# Fitting a nanobody to a deazaflavin-dependent oxidoreductase

A lone tryptophan stands out among the helices, strands and loops of this binding site. The target is a nitroreductase-family deazaflavin-dependent oxidoreductase from the Terrabacteria group.

Target sequence: MAQIPDDLAAANRKLIGEFRAAGRSLPGRPLLLLTTTGARTGTARTTPMMYVRLDDRLLVIASAAGSPRHPDWYHNLVANPDVTVEVDGEEYRATARPADDRDALFARIEERYPFFTDHQAGVDRRIPVVELIRA

Starting nanobody: QVKLEESGGGLVQAGRSLRLSCAASEHLSFLRLIGWFRQAPGKERESVAVISNYGGEISYADSVKGRFTISRDNAKKTLYLQMNSLKPEDTAVYYCAAVYVGDGMRLSWGQGTQVTVSS

Co-folded model of the target and the binder:
Amino acid sequence: MAQIPDDLAAANRKLIGEFRAAGRSLPGRPLLLLTTTGARTGTARTTPMMYVRLDDRLLVIASAAGSPRHPDWYHNLVANPDVTVEVDGEEYRATARPADDRDALFARIEERYPFFTDHQAGVDRRIPVVELIRA
Amino acid sequence: QVKLEESGGGLVQAGRSLRLSCAASEHLSFLRLIGWFRQAPGKERESVAVISNYGGEISYADSVKGRFTISRDNAKKTLYLQMNSLKPEDTAVYYCAAVYVGDGMRLSWGQGTQVTVSS
Repeated sequence: MAQIPDDLAAANRKLIGEFRAAGRSLPGRPLLLLTTTGARTGTARTTPMMYVRLDDRLLVIASAAGSPRHPDWYHNLVANPDVTVEVDGEEYRATARPADDRDALFARIEERYPFFTDHQAGVDRRIPVVELIRA
Repeated sequence: QVKLEESGGGLVQAGRSLRLSCAASEHLSFLRLIGWFRQAPGKERESVAVISNYGGEISYADSVKGRFTISRDNAKKTLYLQMNSLKPEDTAVYYCAAVYVGDGMRLSWGQGTQVTVSS
């Protein structure tokens, strides 16, 4: 029986479970789990996402694969910047802060991952870069 | 933008084979090629062959088991579907699908490639 991809919630839970079972690190994949508080619901929302480390700063990029709107997790952390991060074998509380130096950071991110240039070119919104700062 | 490009479709006689390819334009660390789907005229899109986890668990629709084989070449960023012993009932537009995990999980589809199997 073939798996149905329309159930992204189930696929999301499976990836989260695999990540945690692997000790919160997947070799060769710069992945973290970000837990935000839903801006409308007040409930915890855990999202797997790529990260980039630049100069010891832990960064996540709200590109939503070049979608025209900011992802929900970005809206959530703007409303409540207290988040939980699971990365590199650890779980800790953090403050999520949209970067004031976004353009400089994004340019460096684009050099490493050129597909972000296409994501930015395809939308009118300025794709945020969010720093995750250990509390 | 995530781009998935299918190729290898065409018109073929029943009993023959085709091999479909799906190429991804993005870095595989953030894109997981997940499978092949098809849509026949007047029908809903259905799954054909899916790679369902890390470690390569594969699921096939009952109608294609033993005839179709999915494979993935990560170095070439390509997903394949080998379709043997084709039947007129396999006539459909075939789509590949991927999940982008750059900032949450998002489903992406290719444009589709037509497969027509004549009696």

All structures and binding effects here are model predictions, so experiments might disagree. Numbering runs sequentially along each chain, without an antibody scheme. Mutations always belong to the nanobody, whose binding loops are CDR1, CDR2 and CDR3.

## Leu28Asp and Met105Leu

Problem: The starting nanobody has no reliable pose, so the contacts of Leu28 in CDR1 and Met105 in CDR3 are unknown. What are Leu28Asp and Met105Leu likely to do to binding?

Solution: They are predicted to enhance it greatly, and this variant becomes the running best. Leu105 rests against target helix residues Ala11, Asn12 and Leu15, with a backbone hydrogen bond to Asn12. Asp28 finds no lasting partner, though it may suit an exposed position. Neither mutation can be credited alone.

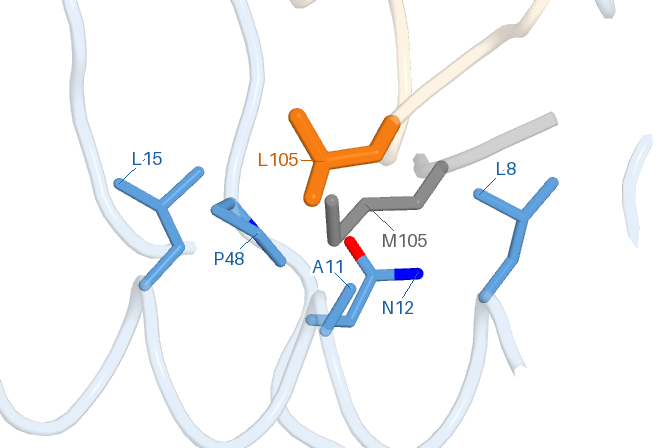
Met105Leu, with the old side chain gray and the new one orange, beside target Ala11, Asn12 and Leu15 in blue. Only one of the repeated predictions is pictured each time, with dashes for its possible hydrogen bonds; some don't hold up in repeat predictions, and the text doesn't count them.

## Arg106Lys and Leu107Phe

Problem: In CDR3, Arg106 touches target Ala64 and Ala65, and Leu107 touches target Ile4. Do Arg106Lys and Leu107Phe leave binding unchanged?

Solution: No, predicted binding goes down, and both are dropped. Phe107 additionally reaches target Pro5 and Leu8, but Lys106 keeps only Ala65, and binder Asp103 leaves target Met49. The larger ring may displace the loop.

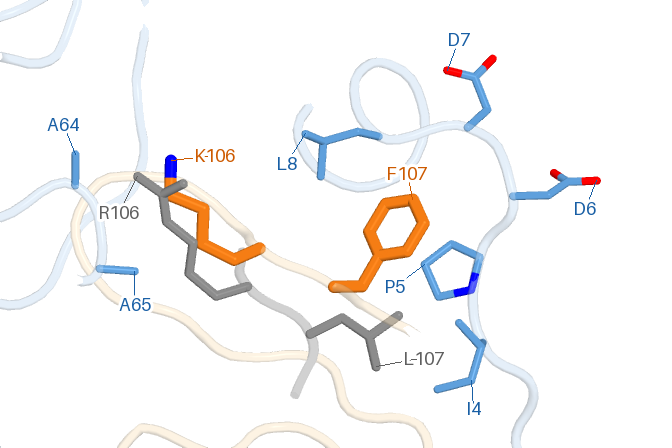
Arg106Lys and Leu107Phe near target Ile4, Pro5, Leu8, Ala64 and Ala65.

## Phe30Ile and Gly104Asp

Problem: Phe30 in CDR1 lies against target Pro30, Met50 and Tyr113, while Gly104 in CDR3 bonds backbone to backbone with target Pro48. Could you say whether Phe30Ile and Gly104Asp are likely to hurt the interaction?

Solution: Yes, the predicted harm is large, and the running best stands. No dependable pose remains. A side chain at 104 may obstruct the backbone pairing, although Ile30 could also contribute.

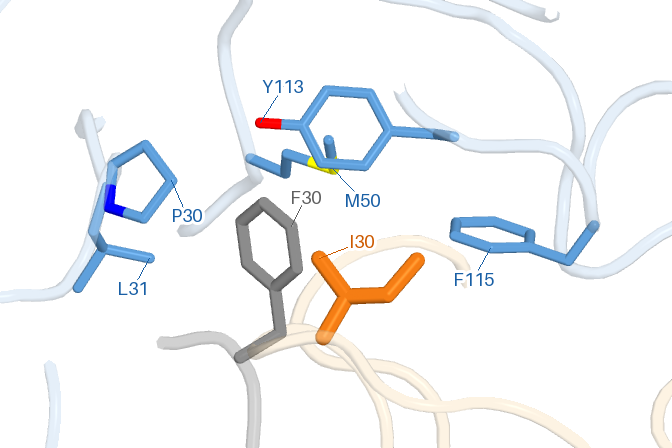
Phe30Ile beside target Pro30, Met50 and Tyr113.

## Tyr54Trp and Tyr100Arg

Problem: Tyr54 in CDR2 meets target Arg29 through packing and a backbone hydrogen bond, while Tyr100 in CDR3 grazes target Ala65. What are Tyr54Trp and Tyr100Arg likely to do?

Solution: They sharply diminish predicted binding, and neither is kept. The nanobody again cannot be placed reliably, so contacts offer no explanation.

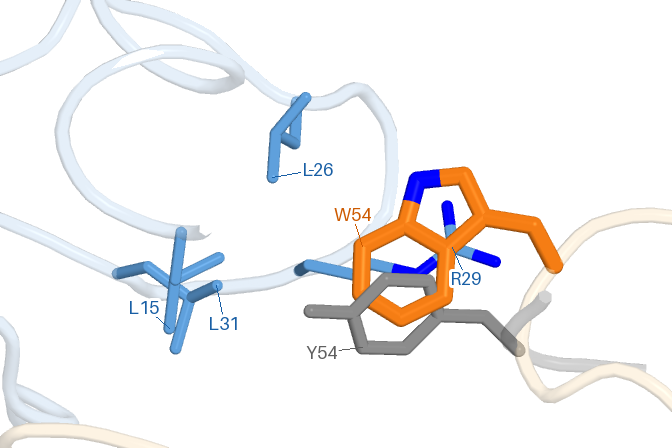
Tyr54Trp, laid onto the earlier pose, near target Leu15, Leu26 and Arg29.

## Arg32Gly and Val50Ser

Problem: Arg32 in CDR1 touches target Leu15 and forms a salt bridge with target Glu18. Val50 in CDR2 skims target Ala2. Do Arg32Gly and Val50Ser leave binding unchanged?

Solution: No, modelled binding falls steeply, and both are discarded. The pose shifts, with Ser50 hydrogen-bonding to the Ala2 backbone and Gly32 holding nothing steadily. Losing both packing and charge pairing against the helix plausibly contributes.

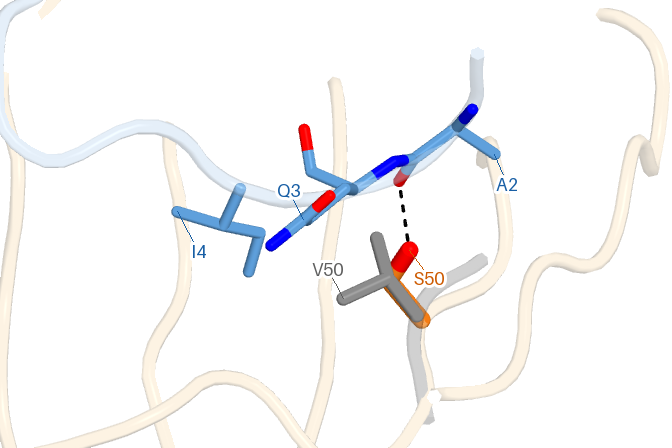
Val50Ser near target Ala2, Gln3 and Ile4, with the old binder laid onto the new pose.

## Leu105Met and Arg106Glu

Problem: Leu105 sits against target Ala11, Asn12 and Leu15, and Arg106 against target Ala64 and Ala65. Would you expect Leu105Met and Arg106Glu to hurt?

Solution: No, the predicted interaction stays about the same, and the running best is retained. Met105 keeps the helix contacts and adds target Leu8, while Glu106 touches only Ala65. The helix seems to accept either flexible hydrophobic side chain, though opposing effects could cancel.

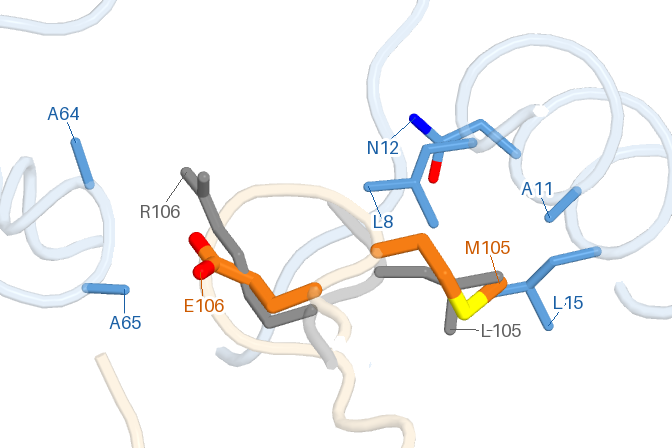
Leu105Met and Arg106Glu with target Leu8, Asn12, Leu15 and Ala65.

## Ser29Glu and Ser59Tyr

Problem: Ser29 in CDR1 brushes target Gly28, Arg29 and Pro30, and Ser59 in CDR2 contacts target Met1. What are Ser29Glu and Ser59Tyr likely to do?

Solution: They are expected to diminish binding, so both serines stay. Glu29 meets Pro30 and makes a backbone hydrogen bond to Arg29, and Tyr59 adds target Ala2. However, binder Ser47 loses target Met1 and Gln3, suggesting that added bulk disturbs the target's N-terminus.

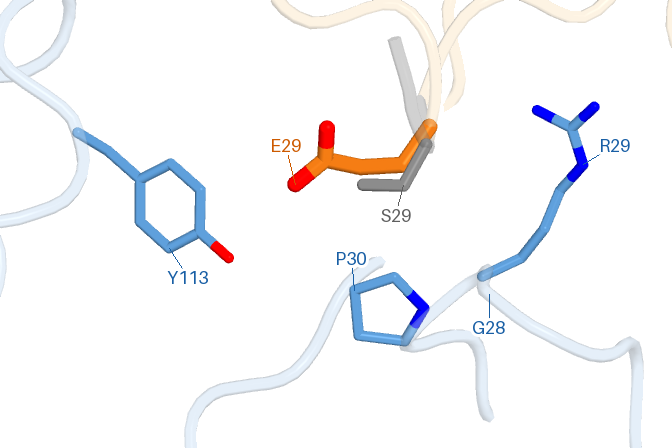
Ser29Glu beside target Gly28, Arg29 and Pro30.

## Val101Leu and Leu105Phe

Problem: In CDR3, Val101 touches target Leu31 and Met49, while Leu105 lies along the target helix at Asn12. Do Val101Leu and Leu105Phe leave binding unchanged?

Solution: No, computed binding drops greatly, and neither carries forward. Leu101 adds target Leu15 and Pro48, and Phe105 adds target Leu8. These gains do not explain the loss, though two enlarged side chains may crowd each other around Leu15.

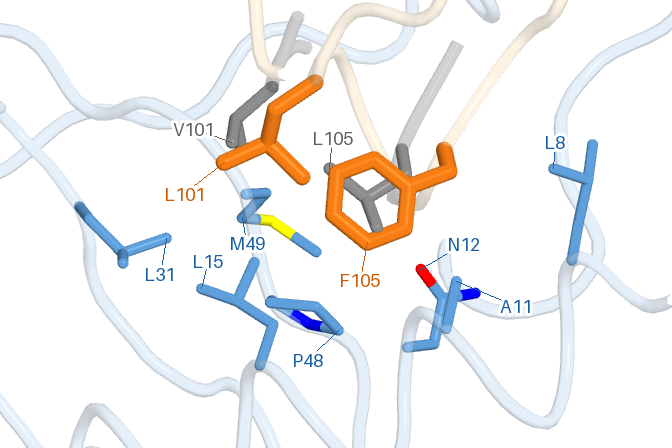
Val101Leu and Leu105Phe among target Leu8, Leu15, Leu31, Pro48 and Met49.

## Phe30Leu and Arg32Tyr

Problem: Phe30 covers target Pro30, Met50 and Tyr113, while Arg32 engages target Leu15 and Glu18. Could you tell whether Phe30Leu and Arg32Tyr are likely to hurt?

Solution: No, they are predicted to help, giving a new running best. Leu30 keeps those partners and adds target Phe115. Tyr32 lies against Leu15 and Glu18 and hydrogen-bonds to the latter. A neutral donor can apparently replace the salt bridge, although the gain belongs to the pair.

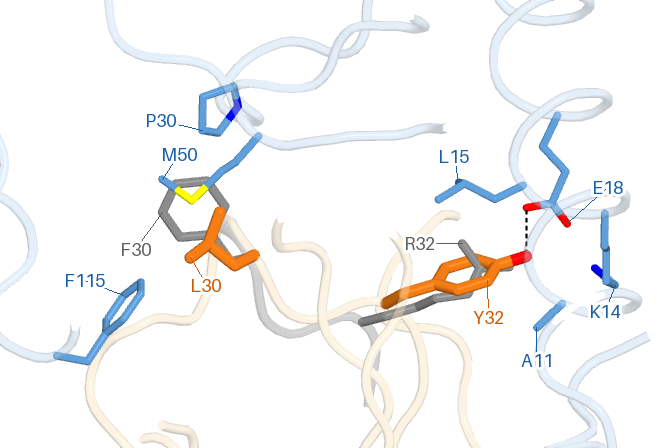
Phe30Leu and Arg32Tyr with target Leu15, Glu18, Pro30, Met50 and Phe115.

## His27Phe and Ser52Ile

Problem: His27 in CDR1 leans on target Phe115, while Ser52 in CDR2 has no regular partner. What are His27Phe and Ser52Ile likely to do?

Solution: They diminish predicted binding and are set aside. Phe27 makes no stable contact, and Ile52 only grazes target Ala2, Lys14 and Glu18. Both probably add greasy surface without burying it.

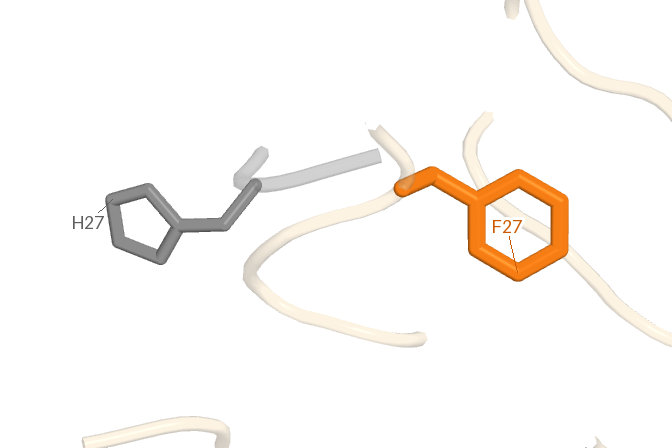
His27Phe, with the old binder laid onto the new pose and no target residue close enough to draw.

## Gly102Leu and Arg106Tyr

Problem: In CDR3, Gly102 pairs its backbone with that of target Met50, and Arg106 now touches only target Ala65. Do Gly102Leu and Arg106Tyr leave binding unchanged?

Solution: No, predicted binding goes up, and both join the running best. Leu102 preserves the backbone bond while reaching target Ala65 and Phe115, and Tyr106 covers target Ala64 and Ala65. These small alanines may offer a good surface for a flat ring.

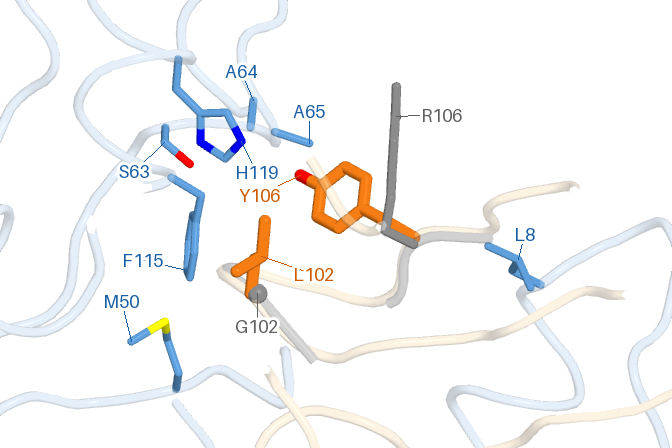
Gly102Leu and Arg106Tyr beside target Met50, Ala64, Ala65 and Phe115.

## Leu30Phe and Ser52Asn

Problem: Leu30 nestles against target Pro30, Met50 and Phe115, and Ser52 now skims target Ala2. Would you say Leu30Phe and Ser52Asn are likely to hurt?

Solution: Yes, the modelled interaction suffers badly, and both are dropped. The nanobody adopts a different pose, with Phe30 on target Asp7 and Leu8 and Asn52 hydrogen-bonded to target Asp118. Since Phe30 fits the usual pose in earlier variants, Asn52 may be the disruption.

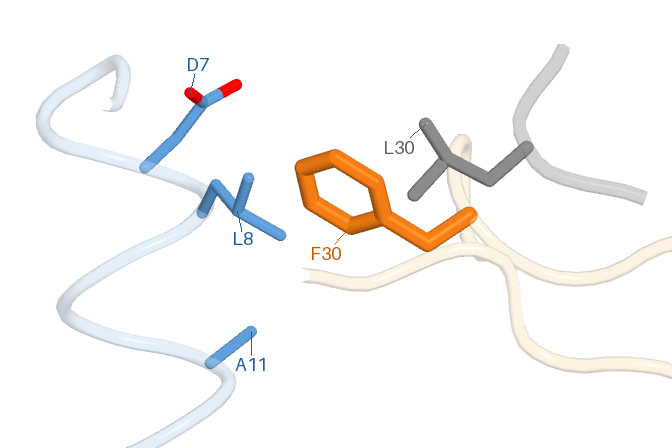
Leu30Phe near target Asp7, Leu8 and Ala11, with the old binder laid onto the new pose.

## Asn53Thr and Leu102Gly

Problem: Asn53 in CDR2 makes a backbone hydrogen bond to target Arg29. Leu102 bonds with target Met50 and touches target Ala65 and Phe115. What are Asn53Thr and Leu102Gly likely to do?

Solution: Next to nothing, by prediction, so the running best stands. Thr53 adds a hydrogen bond to Arg29, and Gly102 keeps only the backbone pairing. Either the leucine side chain matters little or threonine compensates for its loss.

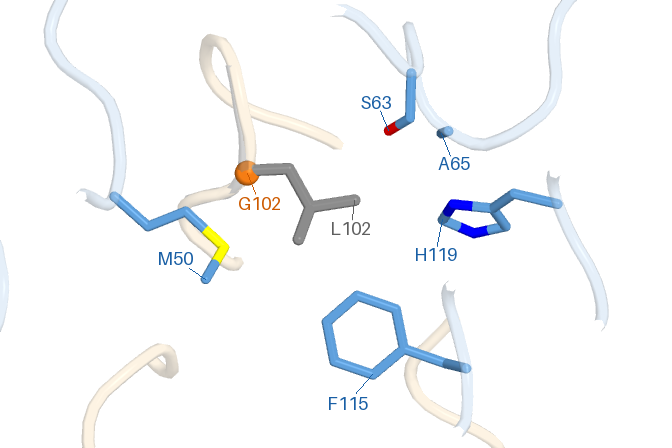
Leu102Gly beside target Met50, Ala65 and Phe115.

## Ser52Asn and Tyr54Phe

Problem: Ser52 lightly touches target Ala2, and Tyr54 rests on target Leu15, Leu26 and Arg29. Do Ser52Asn and Tyr54Phe leave binding unchanged?

Solution: No, expected binding falls sharply, and neither is kept. Asn52 lacks a steady partner, Phe54 sits on target Lys14 and Leu15, and binder Tyr32 loses its hydrogen bond to target Glu18. A rearranged CDR2 may unsettle CDR1.

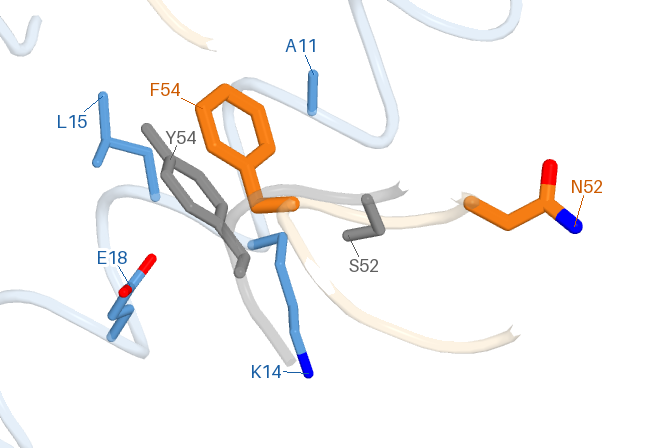
Ser52Asn and Tyr54Phe near target Lys14, Leu15 and Glu18, with the old binder laid onto the new pose.

## Ser29Ile and Tyr54Phe

Problem: Ser29 grazes target Gly28, Arg29 and Pro30, while Tyr54 contacts target Leu15, Leu26 and Arg29. Could you judge whether Ser29Ile and Tyr54Phe are likely to hurt?

Solution: No, predicted binding is about the same, and the running best remains. Ile29 just reaches target Phe115, and Phe54 keeps the tyrosine's partners. The hydroxyl seems dispensable, which points toward Asn52 as the previous variant's problem without proving it.

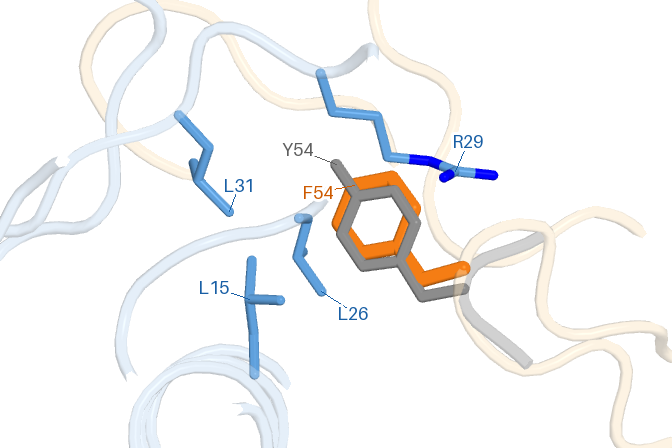
Tyr54Phe against target Leu15, Leu26 and Arg29.

## The resulting nanobody

The best design overall carries Leu28Asp, Phe30Leu, Arg32Tyr, Gly102Leu, Met105Leu and Arg106Tyr. It has a confidently modelled interface and is predicted to bind far better than the start.

Final sequence: QVKLEESGGGLVQAGRSLRLSCAASEHDSLLYLIGWFRQAPGKERESVAVISNYGGEISYADSVKGRFTISRDNAKKTLYLQMNSLKPEDTAVYYCAAVYVLDGLYLSWGQGTQVTVSS

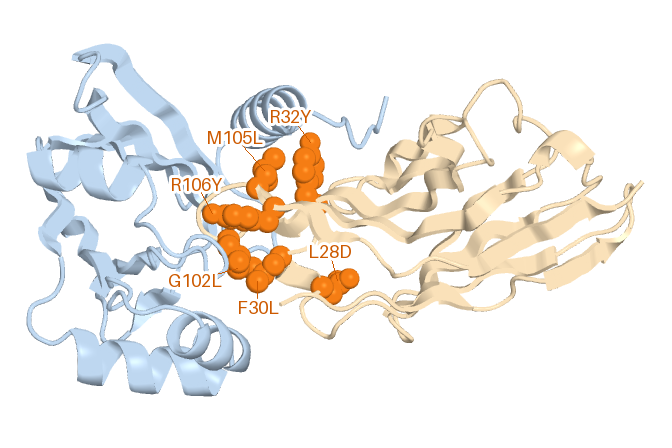
The whole complex, with the target pale blue, the nanobody pale orange and its mutated side chains as orange spheres.

## What this target wants

The predictions favor a CDR3 whose backbone pairs with target Met50 and Pro48 through position 102 and Gly104, while binder Asp103 hydrogen-bonds to the site's tryptophan, Trp73. Around these bonds they favor valine at 101, leucine or methionine at 105 against the helix, and probably tyrosine at 106 over the alanines.

In CDR1, they favor Leu30 on the hydrophobic patch around target Met50, together with Tyr32 to pack and bond at target Glu18. CDR2 does best with serine at 52 and tyrosine or phenylalanine at 54. Binder Leu33, Phe37, Val50 and Val99 supply nonpolar surface around target Ile4.

Because mutations come in pairs, individual warnings remain inferences. Still, the predictions argue against enlarging position 52, stripping the side chain from 32, placing aspartate at 104, or adding bulk at 101 and 105 together, even when that bulk brings extra contacts.